A proline in a short loop, flanked by glycine, valine and polar residues, marks the centre of the site on the target, UPF0235 protein CEP68_08655 from Alphaproteobacteria. The binder is a 63-residue minibinder.

Target sequence: MANLPIRLQPGAAADRIDGWATDAEGRPVLKVRVRARPIEGEANDALIRLLAKSLGVPKSSISVGRGGQSRSKMIVVQGLDDEELRSRLVDGLSGD

Starting binder: QPPYSGFAEYPPEIQKKILEMGLFIQKKAKKDPKLQKEYFAFFDKVDDKDMYEGMKEFVKKIQ

Predicted starting complex, target first:
Amino acid sequence: MANLPIRLQPGAAADRIDGWATDAEGRPVLKVRVRARPIEGEANDALIRLLAKSLGVPKSSISVGRGGQSRSKMIVVQGLDDEELRSRLVDGLSGD
Amino acid sequence: QPPYSGFAEYPPEIQKKILEMGLFIQKKAKKDPKLQKEYFAFFDKVDDKDMYEGMKEFVKKIQ
Repeated sequence: MANLPIRLQPGAAADRIDGWATDAEGRPVLKVRVRARPIEGEANDALIRLLAKSLGVPKSSISVGRGGQSRSKMIVVQGLDDEELRSRLVDGLSGD
Repeated sequence: QPPYSGFAEYPPEIQKKILEMGLFIQKKAKKDPKLQKEYFAFFDKVDDKDMYEGMKEFVKKIQ
């Protein structure tokens, strides 16, 4: 199981993974934007669909572990370890 | 075969195969914009009950 810290911007002009940044605590966070409105469920669904395509994993392998109603979220991906997840992010980020 | 309602309900060996196929498809699609469009459409629509068989069909098409 792998954990992915996310900073989500809903209501954006496009669905896109922006890249890695640093949160206020100095920890890495993946910045992601989605078109979906900041309505509970819609933004999380859009985030999951975008990540599934970017990682090459089924949507149902992805869940929101923490921060489901927060822009700062912890995403859980089943079936991968942290190294495998990060490797797939590198392979999946370019060309969008 | 029982209909699976989510990825976690697949047996561990099938989960591994699903993830390996996903990675293979993703890498192929990165080099082929037409295939990428098909792959995105497939991933947006596939239900969990059809996931394993659907991915096998997709991989077979592009090998």

Nothing here is measured: the structures and outcomes all come from computational prediction.

The proline, target Pro58, is met by binder Phe7, Ile18 and Met51. Along the binder's first helix, Leu19 rests against target Val57 and Gly79, and Leu23 against target Arg88. From its second helix, Phe40, Phe43 and Asp44 gather around target Lys53. Each design is made from the best one so far, called the template, and compared with it. All mutations are in the binder.

## Design 1

Phenylalanine 7 to tyrosine, leucine 19 to tryptophan and phenylalanine 43 to tyrosine together score far below the template. Originally Phe7 covers target Pro58, Ser60, Ser61 and Gln78, Leu19 meets Val57 and Gly79, and Phe43 lies on Ala52, Lys53, Gly56 and Val57. All three side chains grow, and the binder is no longer reliably placed. Crowding is plausible, but its source is unresolved.

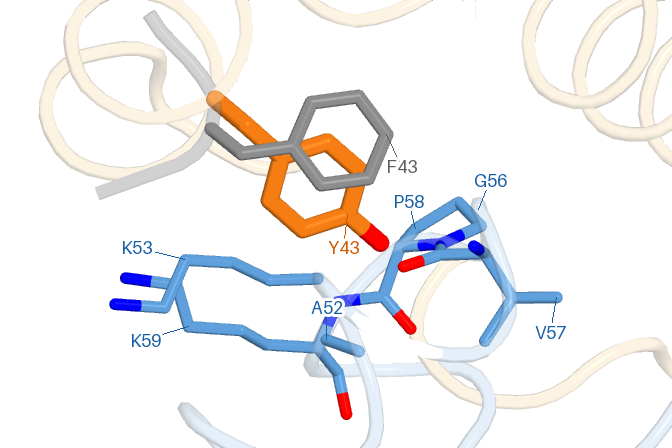
Phenylalanine 43 to tyrosine, overlaid on the template's pose, with the old side chain gray, the new one orange and target residues, including Lys53 and Val57, blue. In every panel, a dashed line is a polar contact in that particular model; a bond that most other predictions lack is treated as absent in the text.

## Design 2

Lysine 17 to glutamine is predicted to be harmless, scoring about level with the template. Neither side chain makes a lasting target contact from this first-helix position, so the charge seems dispensable. The mutation is not kept.

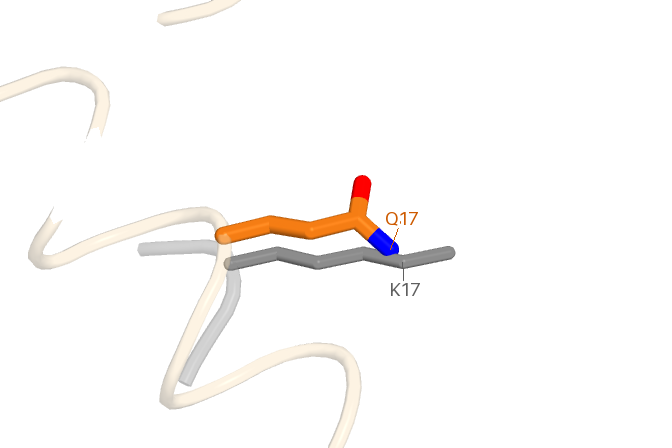
Lysine 17 to glutamine, with no target residue near enough to draw.

## Design 3

With glycine 6 to asparagine, leucine 19 to aspartate and aspartate 44 to glycine, the modelled interface deteriorates sharply. Gly6 only grazes target Ser60, but Leu19 supplies nonpolar packing and Asp44 a salt bridge to target Lys53. Losing either could explain why no dependable pose emerges.

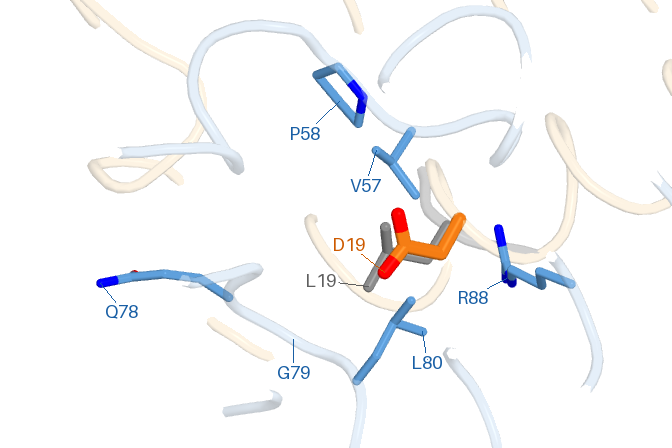
Leucine 19 to aspartate, overlaid on the template's pose near target Val57 and Gly79.

## Design 4

Alanine 8 to methionine, leucine 19 to lysine and leucine 23 to alanine are jointly predicted to be very harmful. Ala8 merely brushes target Gln78, whereas the leucines rest on Val57, Gly79 and Arg88. The new pose is uncertain, but a charge at one position and a shorter side chain at the other probably spoil this nonpolar helix face.

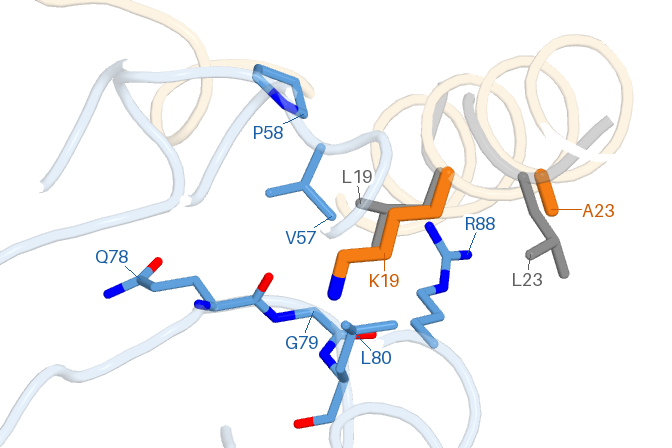
Leucine 19 to lysine and leucine 23 to alanine, overlaid on the template's pose beside target Val57 and Arg88.

## Design 5

Leucine 19 to glutamate, on its own, scores far below the template. Leucine packs against target Val57 and Gly79 while its backbone hydrogen-bonds to Arg88; with glutamate, the binder finds no convincing placement. Glutamate suits helices and offers the same backbone, so the likely cost is putting a carboxylate where a nonpolar side chain fits.

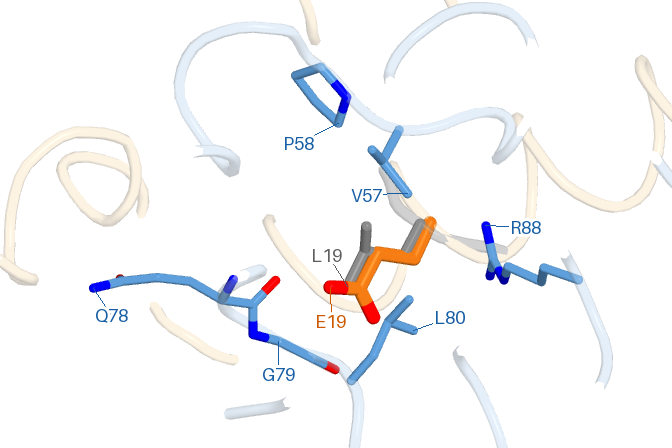
Leucine 19 to glutamate, overlaid on the template's pose among target Val57, Gly79 and Arg88.

## Design 6

The mutations are leucine 19 to tryptophan, glutamine 26 to tyrosine and phenylalanine 43 to tyrosine, and the modelled interface deteriorates severely. No new contacts can be trusted. Tryptophan, though hydrophobic, may be too bulky beside target Val57, and tyrosine may not reproduce the hydrogen bond from Gln26 to the target's Ser54 backbone.

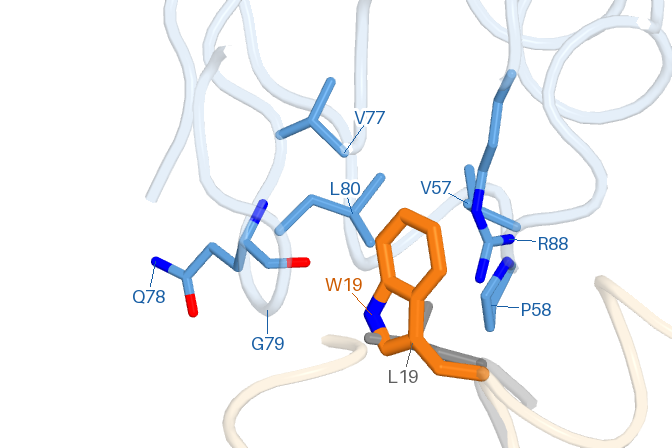
Leucine 19 to tryptophan, overlaid on the template's pose by target Val57, Gly79 and Leu80.

## Design 7

Combining alanine 8 to histidine, leucine 19 to serine and aspartate 44 to glutamate is predicted to be strongly harmful. Glutamate retains the charge that pairs with target Lys53, while serine is probably too small and polar to replace leucine against Val57. Position 19 is the natural suspect, though the uncertain pose cannot confirm it.

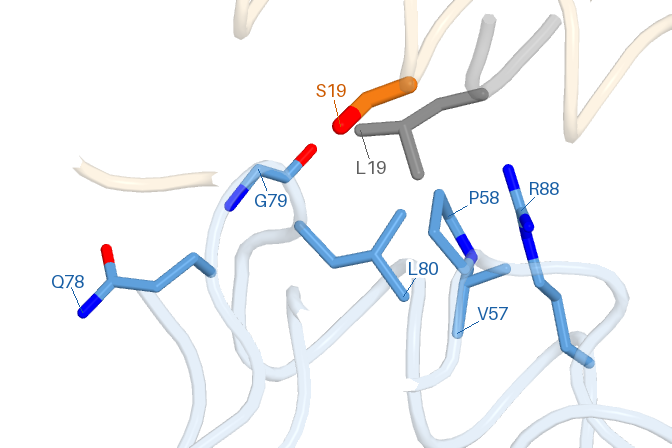
Leucine 19 to serine, with target Val57, Gly79 and Arg88.

## Design 8

Leucine 19 to glutamate, leucine 23 to aspartate and aspartate 44 to glutamate score far below the template. Acids replace the leucines lying against target Val57 and Arg88, and the pose becomes unreliable. The first mutation suffices for this in design 5; a possible charge partner for Arg88 brings no rescue.

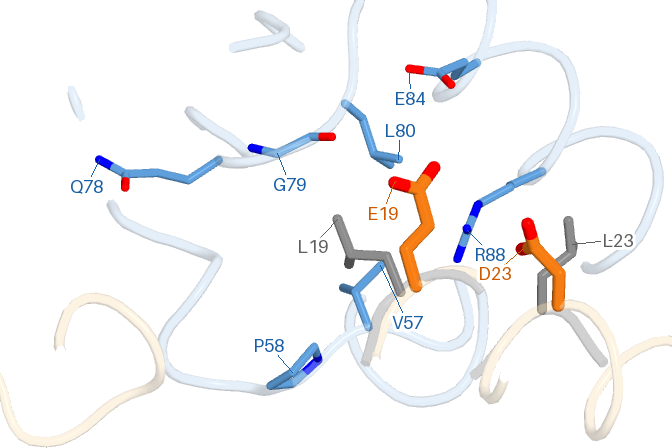
Leucine 19 to glutamate and leucine 23 to aspartate, overlaid on the template's pose near target Val57, Glu84 and Arg88.

## Design 9

After glycine 22 to proline, glutamine 26 to tryptophan and lysine 30 to glutamine, the modelled interface deteriorates greatly. In the template, Gly22 skims target Gly56 and Arg88, Gln26 hydrogen-bonds to Ser54, and Lys30 to Asp91 and Ser94. The variant has no clear placement. Proline may distort the first helix, and the other mutations may disrupt its hydrogen bonds to the target.

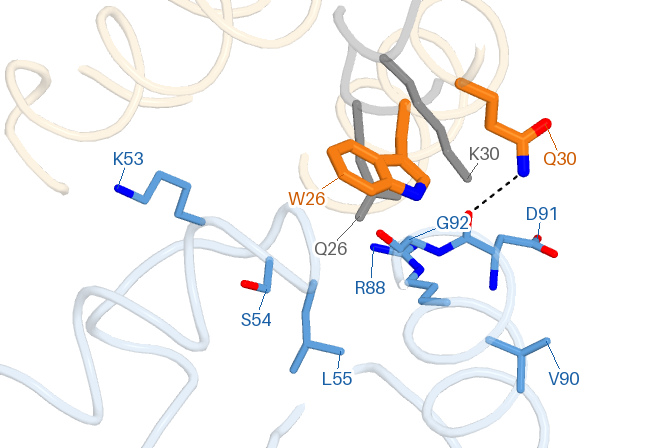
Glutamine 26 to tryptophan and lysine 30 to glutamine, with target Ser54, Arg88 and Asp91.

## Design 10

With proline 2 to asparagine, proline 3 to tyrosine and phenylalanine 43 to tyrosine, the modelled interface improves. Neither proline holds a steady target contact. Asn2 now brushes target Ser63, while Tyr3 lies against Asn44, Ile48 and Val64 and hydrogen-bonds to Asn44. Nearby, binder Gln1 pairs backbone to backbone with target Val64, and binder Tyr4 gains packing and a hydrogen bond with target Asp45.

Tyr43 preserves the phenylalanine's packing and adds hydrogen bonds to the target's Val57 backbone and, through its own backbone, to Lys59. Tyrosine's ring and hydroxyl seem suited to these partly polar surfaces, although the credit cannot be divided. All three mutations enter the template.

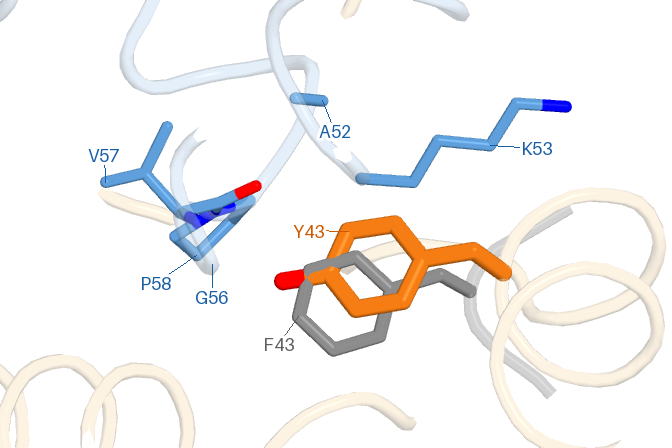
Phenylalanine 43 to tyrosine, with target Ala52, Lys53, Gly56 and Val57.

## Design 11

Tyrosine 3 to tryptophan, glycine 22 to leucine and tyrosine 39 to leucine are predicted to be very harmful together. Tryptophan lacks the hydroxyl Tyr3 offers target Asn44, and leucine may not fit where Gly22 approaches Gly56 and Arg88. Tyr39 only grazes the target in this template. Without a trustworthy pose, the causes stay entangled.

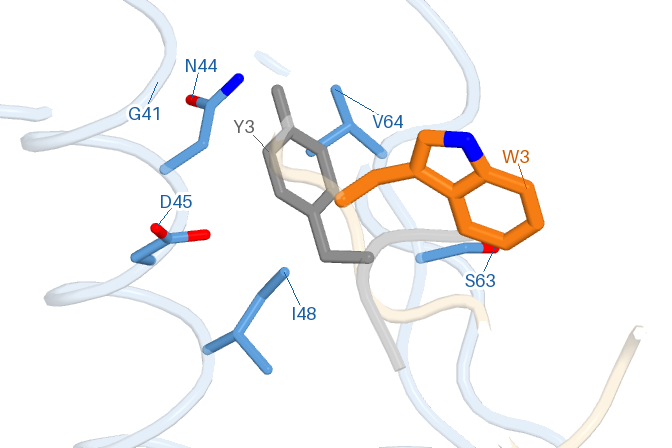
Tyrosine 3 to tryptophan, with target Asn44, Ile48 and Val64.

## Design 12

Glutamate 9 to lysine, lysine 37 to alanine and tyrosine 39 to lysine score above the template. Positions 9 and 37 have no persistent target contact before or after, and Lys39 just brushes target Lys53. Elsewhere, binder Gln26 gains packing against target Arg88 and binder Lys30 a salt bridge to Asp91, while Gln1 loses its bond to target Val64 and Tyr3 its hold on Asn44. The mutated residues' own contacts do not explain the gain. This becomes the template.

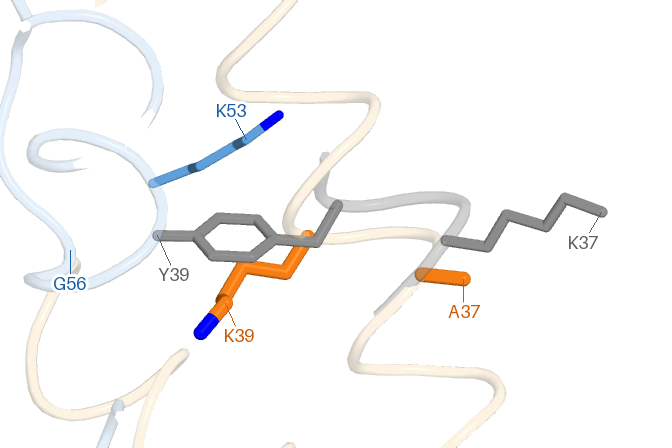
Tyrosine 39 to lysine and lysine 37 to alanine, with target Lys53 and Gly56.

## Design 13

Glutamine 26 to aspartate, tyrosine 43 to serine and aspartate 48 to glutamate make the modelled interface deteriorate steeply. Aspartate may be too short to reach the target's Ser54 and Arg88 backbones, serine lacks the ring covering Lys53, Gly56 and Val57, and glutamate may overshoot the hydrogen bond to Ser60. The pose is too uncertain to separate these possibilities.

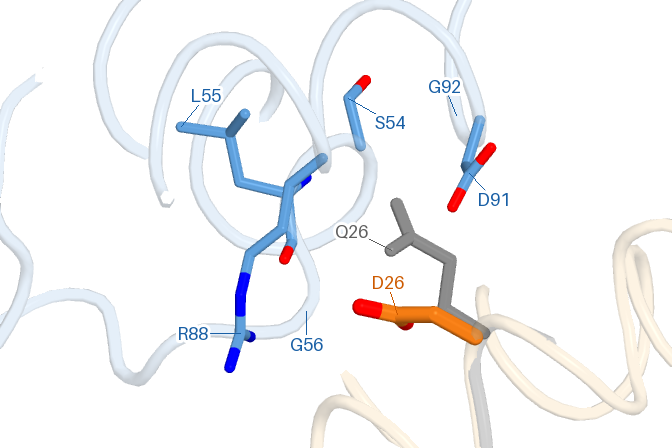
Glutamine 26 to aspartate, overlaid on the template's pose near target Ser54 and Arg88.

## Design 14

Glycine 22 to asparagine alone is predicted to be severely harmful. Glycine makes only glancing contact with target Gly56 and Arg88, yet replacing it leaves the binder without a settled position. The helix probably passes too close to the target to admit a side chain this large, which also fits the designs carrying proline or leucine here.

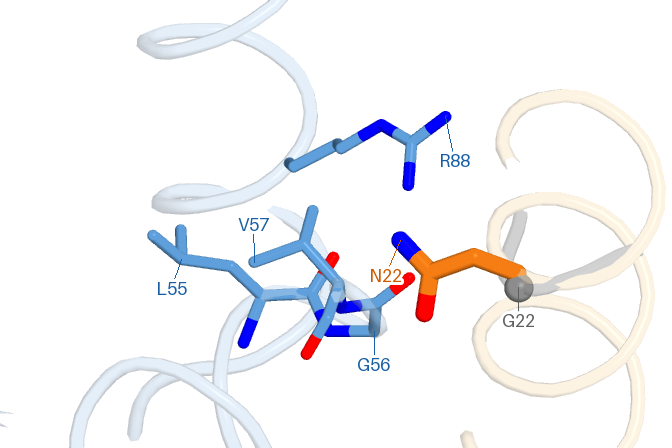
Glycine 22 to asparagine, overlaid on the template's pose beside target Gly56 and Arg88.

## Design 15

Leucine 19 to tryptophan, lysine 39 to tyrosine and phenylalanine 40 to glutamate score far below the template. Earlier templates accommodate Tyr39, so suspicion falls on the added bulk beside target Val57 and the loss of Phe40's ring against Lys53. Glutamate could in principle pair with that lysine, but no reliable pose supports this.

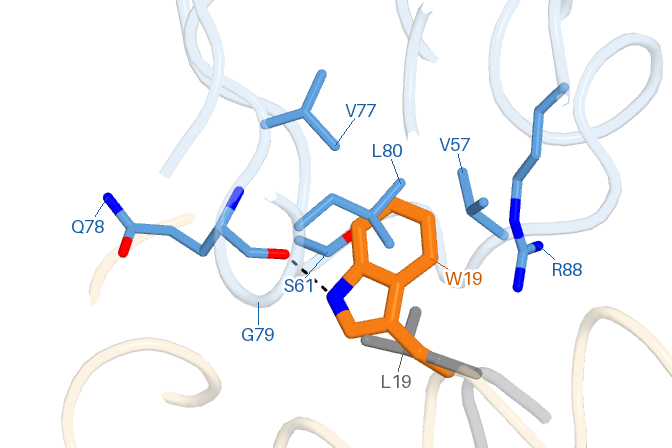
Leucine 19 to tryptophan, with target Val57, Gly79 and Arg88.

## Design 16

With glycine 22 to valine, tyrosine 43 to glutamate and aspartate 48 to leucine, the modelled interface deteriorates drastically. Branched valine probably crowds target Gly56, glutamate removes the aromatic cover over Lys53 and Val57, and leucine's side chain cannot hydrogen-bond to Ser60. Any of these could account for the ill-defined pose.

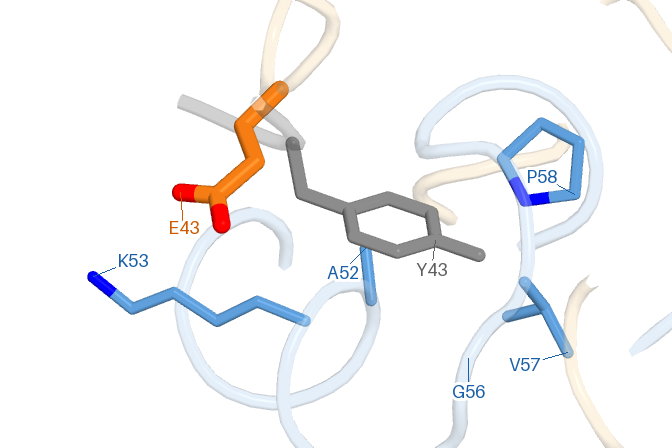
Tyrosine 43 to glutamate, overlaid on the template's pose by target Lys53, Gly56 and Val57.

## Design 17

Alanine 8 to histidine, aspartate 44 to tryptophan and aspartate 48 to leucine are predicted to be highly harmful. The hydrophobic replacements can supply neither Asp44's salt bridge to target Lys53 nor Asp48's hydrogen bond to Ser60. Placement becomes doubtful even with Leu19 and Gly22 intact, suggesting that these polar contacts matter, though histidine near target Gln78 may contribute.

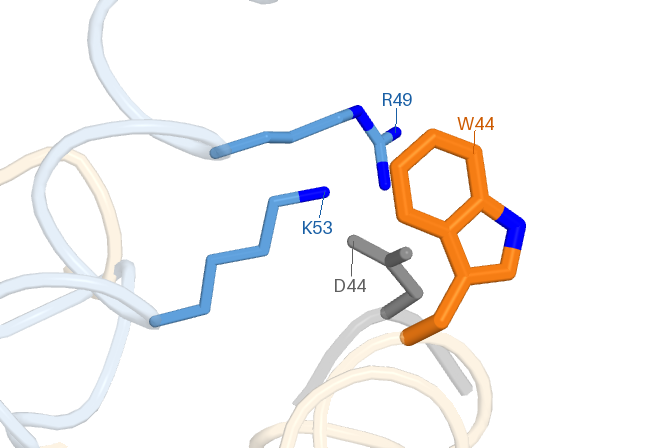
Aspartate 44 to tryptophan, overlaid on the template's pose near target Arg49 and Lys53.

## Design 18

Tyrosine 10 to phenylalanine is predicted to be helpful. Neither ring keeps a contact with the target, but binder Tyr4 recovers its packing and hydrogen bond with target Asp45 and also settles against Ile48. Removing the hydroxyl may shift the binder's opening loop, an indirect effect that the contacts cannot establish. The mutation is kept.

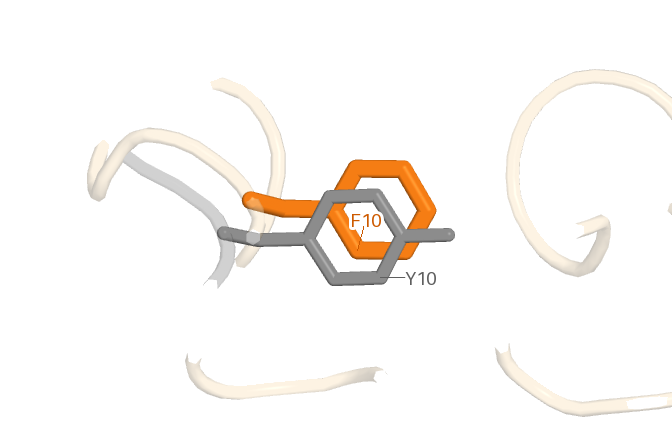
Tyrosine 10 to phenylalanine, with no target residue near enough to draw.

## What the target asks of a binder

Design 18 is the best overall and scores far above the start, with a confidently predicted interface. It carries Asn2, Tyr3, Lys9, Phe10, Ala37, Lys39 and Tyr43.

Final binder: QNYYSGFAKFPPEIQKKILEMGLFIQKKAKKDPKLQAEKFAFYDKVDDKDMYEGMKEFVKKIQ

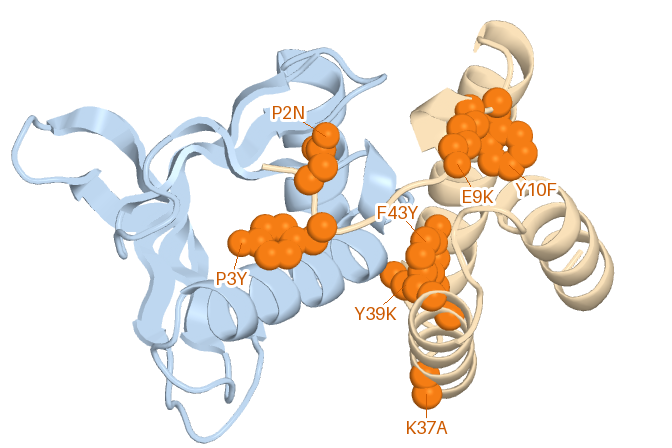
The whole final complex, with the target pale blue, the binder pale orange and side chains that differ from the start as orange spheres.

The predictions favor a close, nonpolar fit around the target's central loop: binder Phe7, Ile18 and Met51 on target Pro58, leucine at 19 against Val57 and Gly79, and leucine at 23 against Arg88. Glycine at 22 appears to allow that close approach. Aromatic rings at 40 and 43 cover target Lys53, with Tyr43 also hydrogen-bonding to the Gly56 backbone in the final model.

Around this core, they favor matched polar groups: binder Gln26 for the target's Ser54 and Arg88 backbones, Lys30 for target Asp91, Asp44 for target Lys53, and Asp48 for target Lys59 and Ser60. Tyrosines at 3 and 4 extend the final interface over target Asn44, Asp45 and Ile48, and phenylalanine is preferred to tyrosine at 10.

The clearest things to avoid are glutamate at 19 and asparagine at 22, each predicted to be very harmful alone. Every other replacement at those positions also scores far lower, as do designs lacking the ring at 43 or either aspartate at 44 and 48, but that evidence comes only from combined mutations.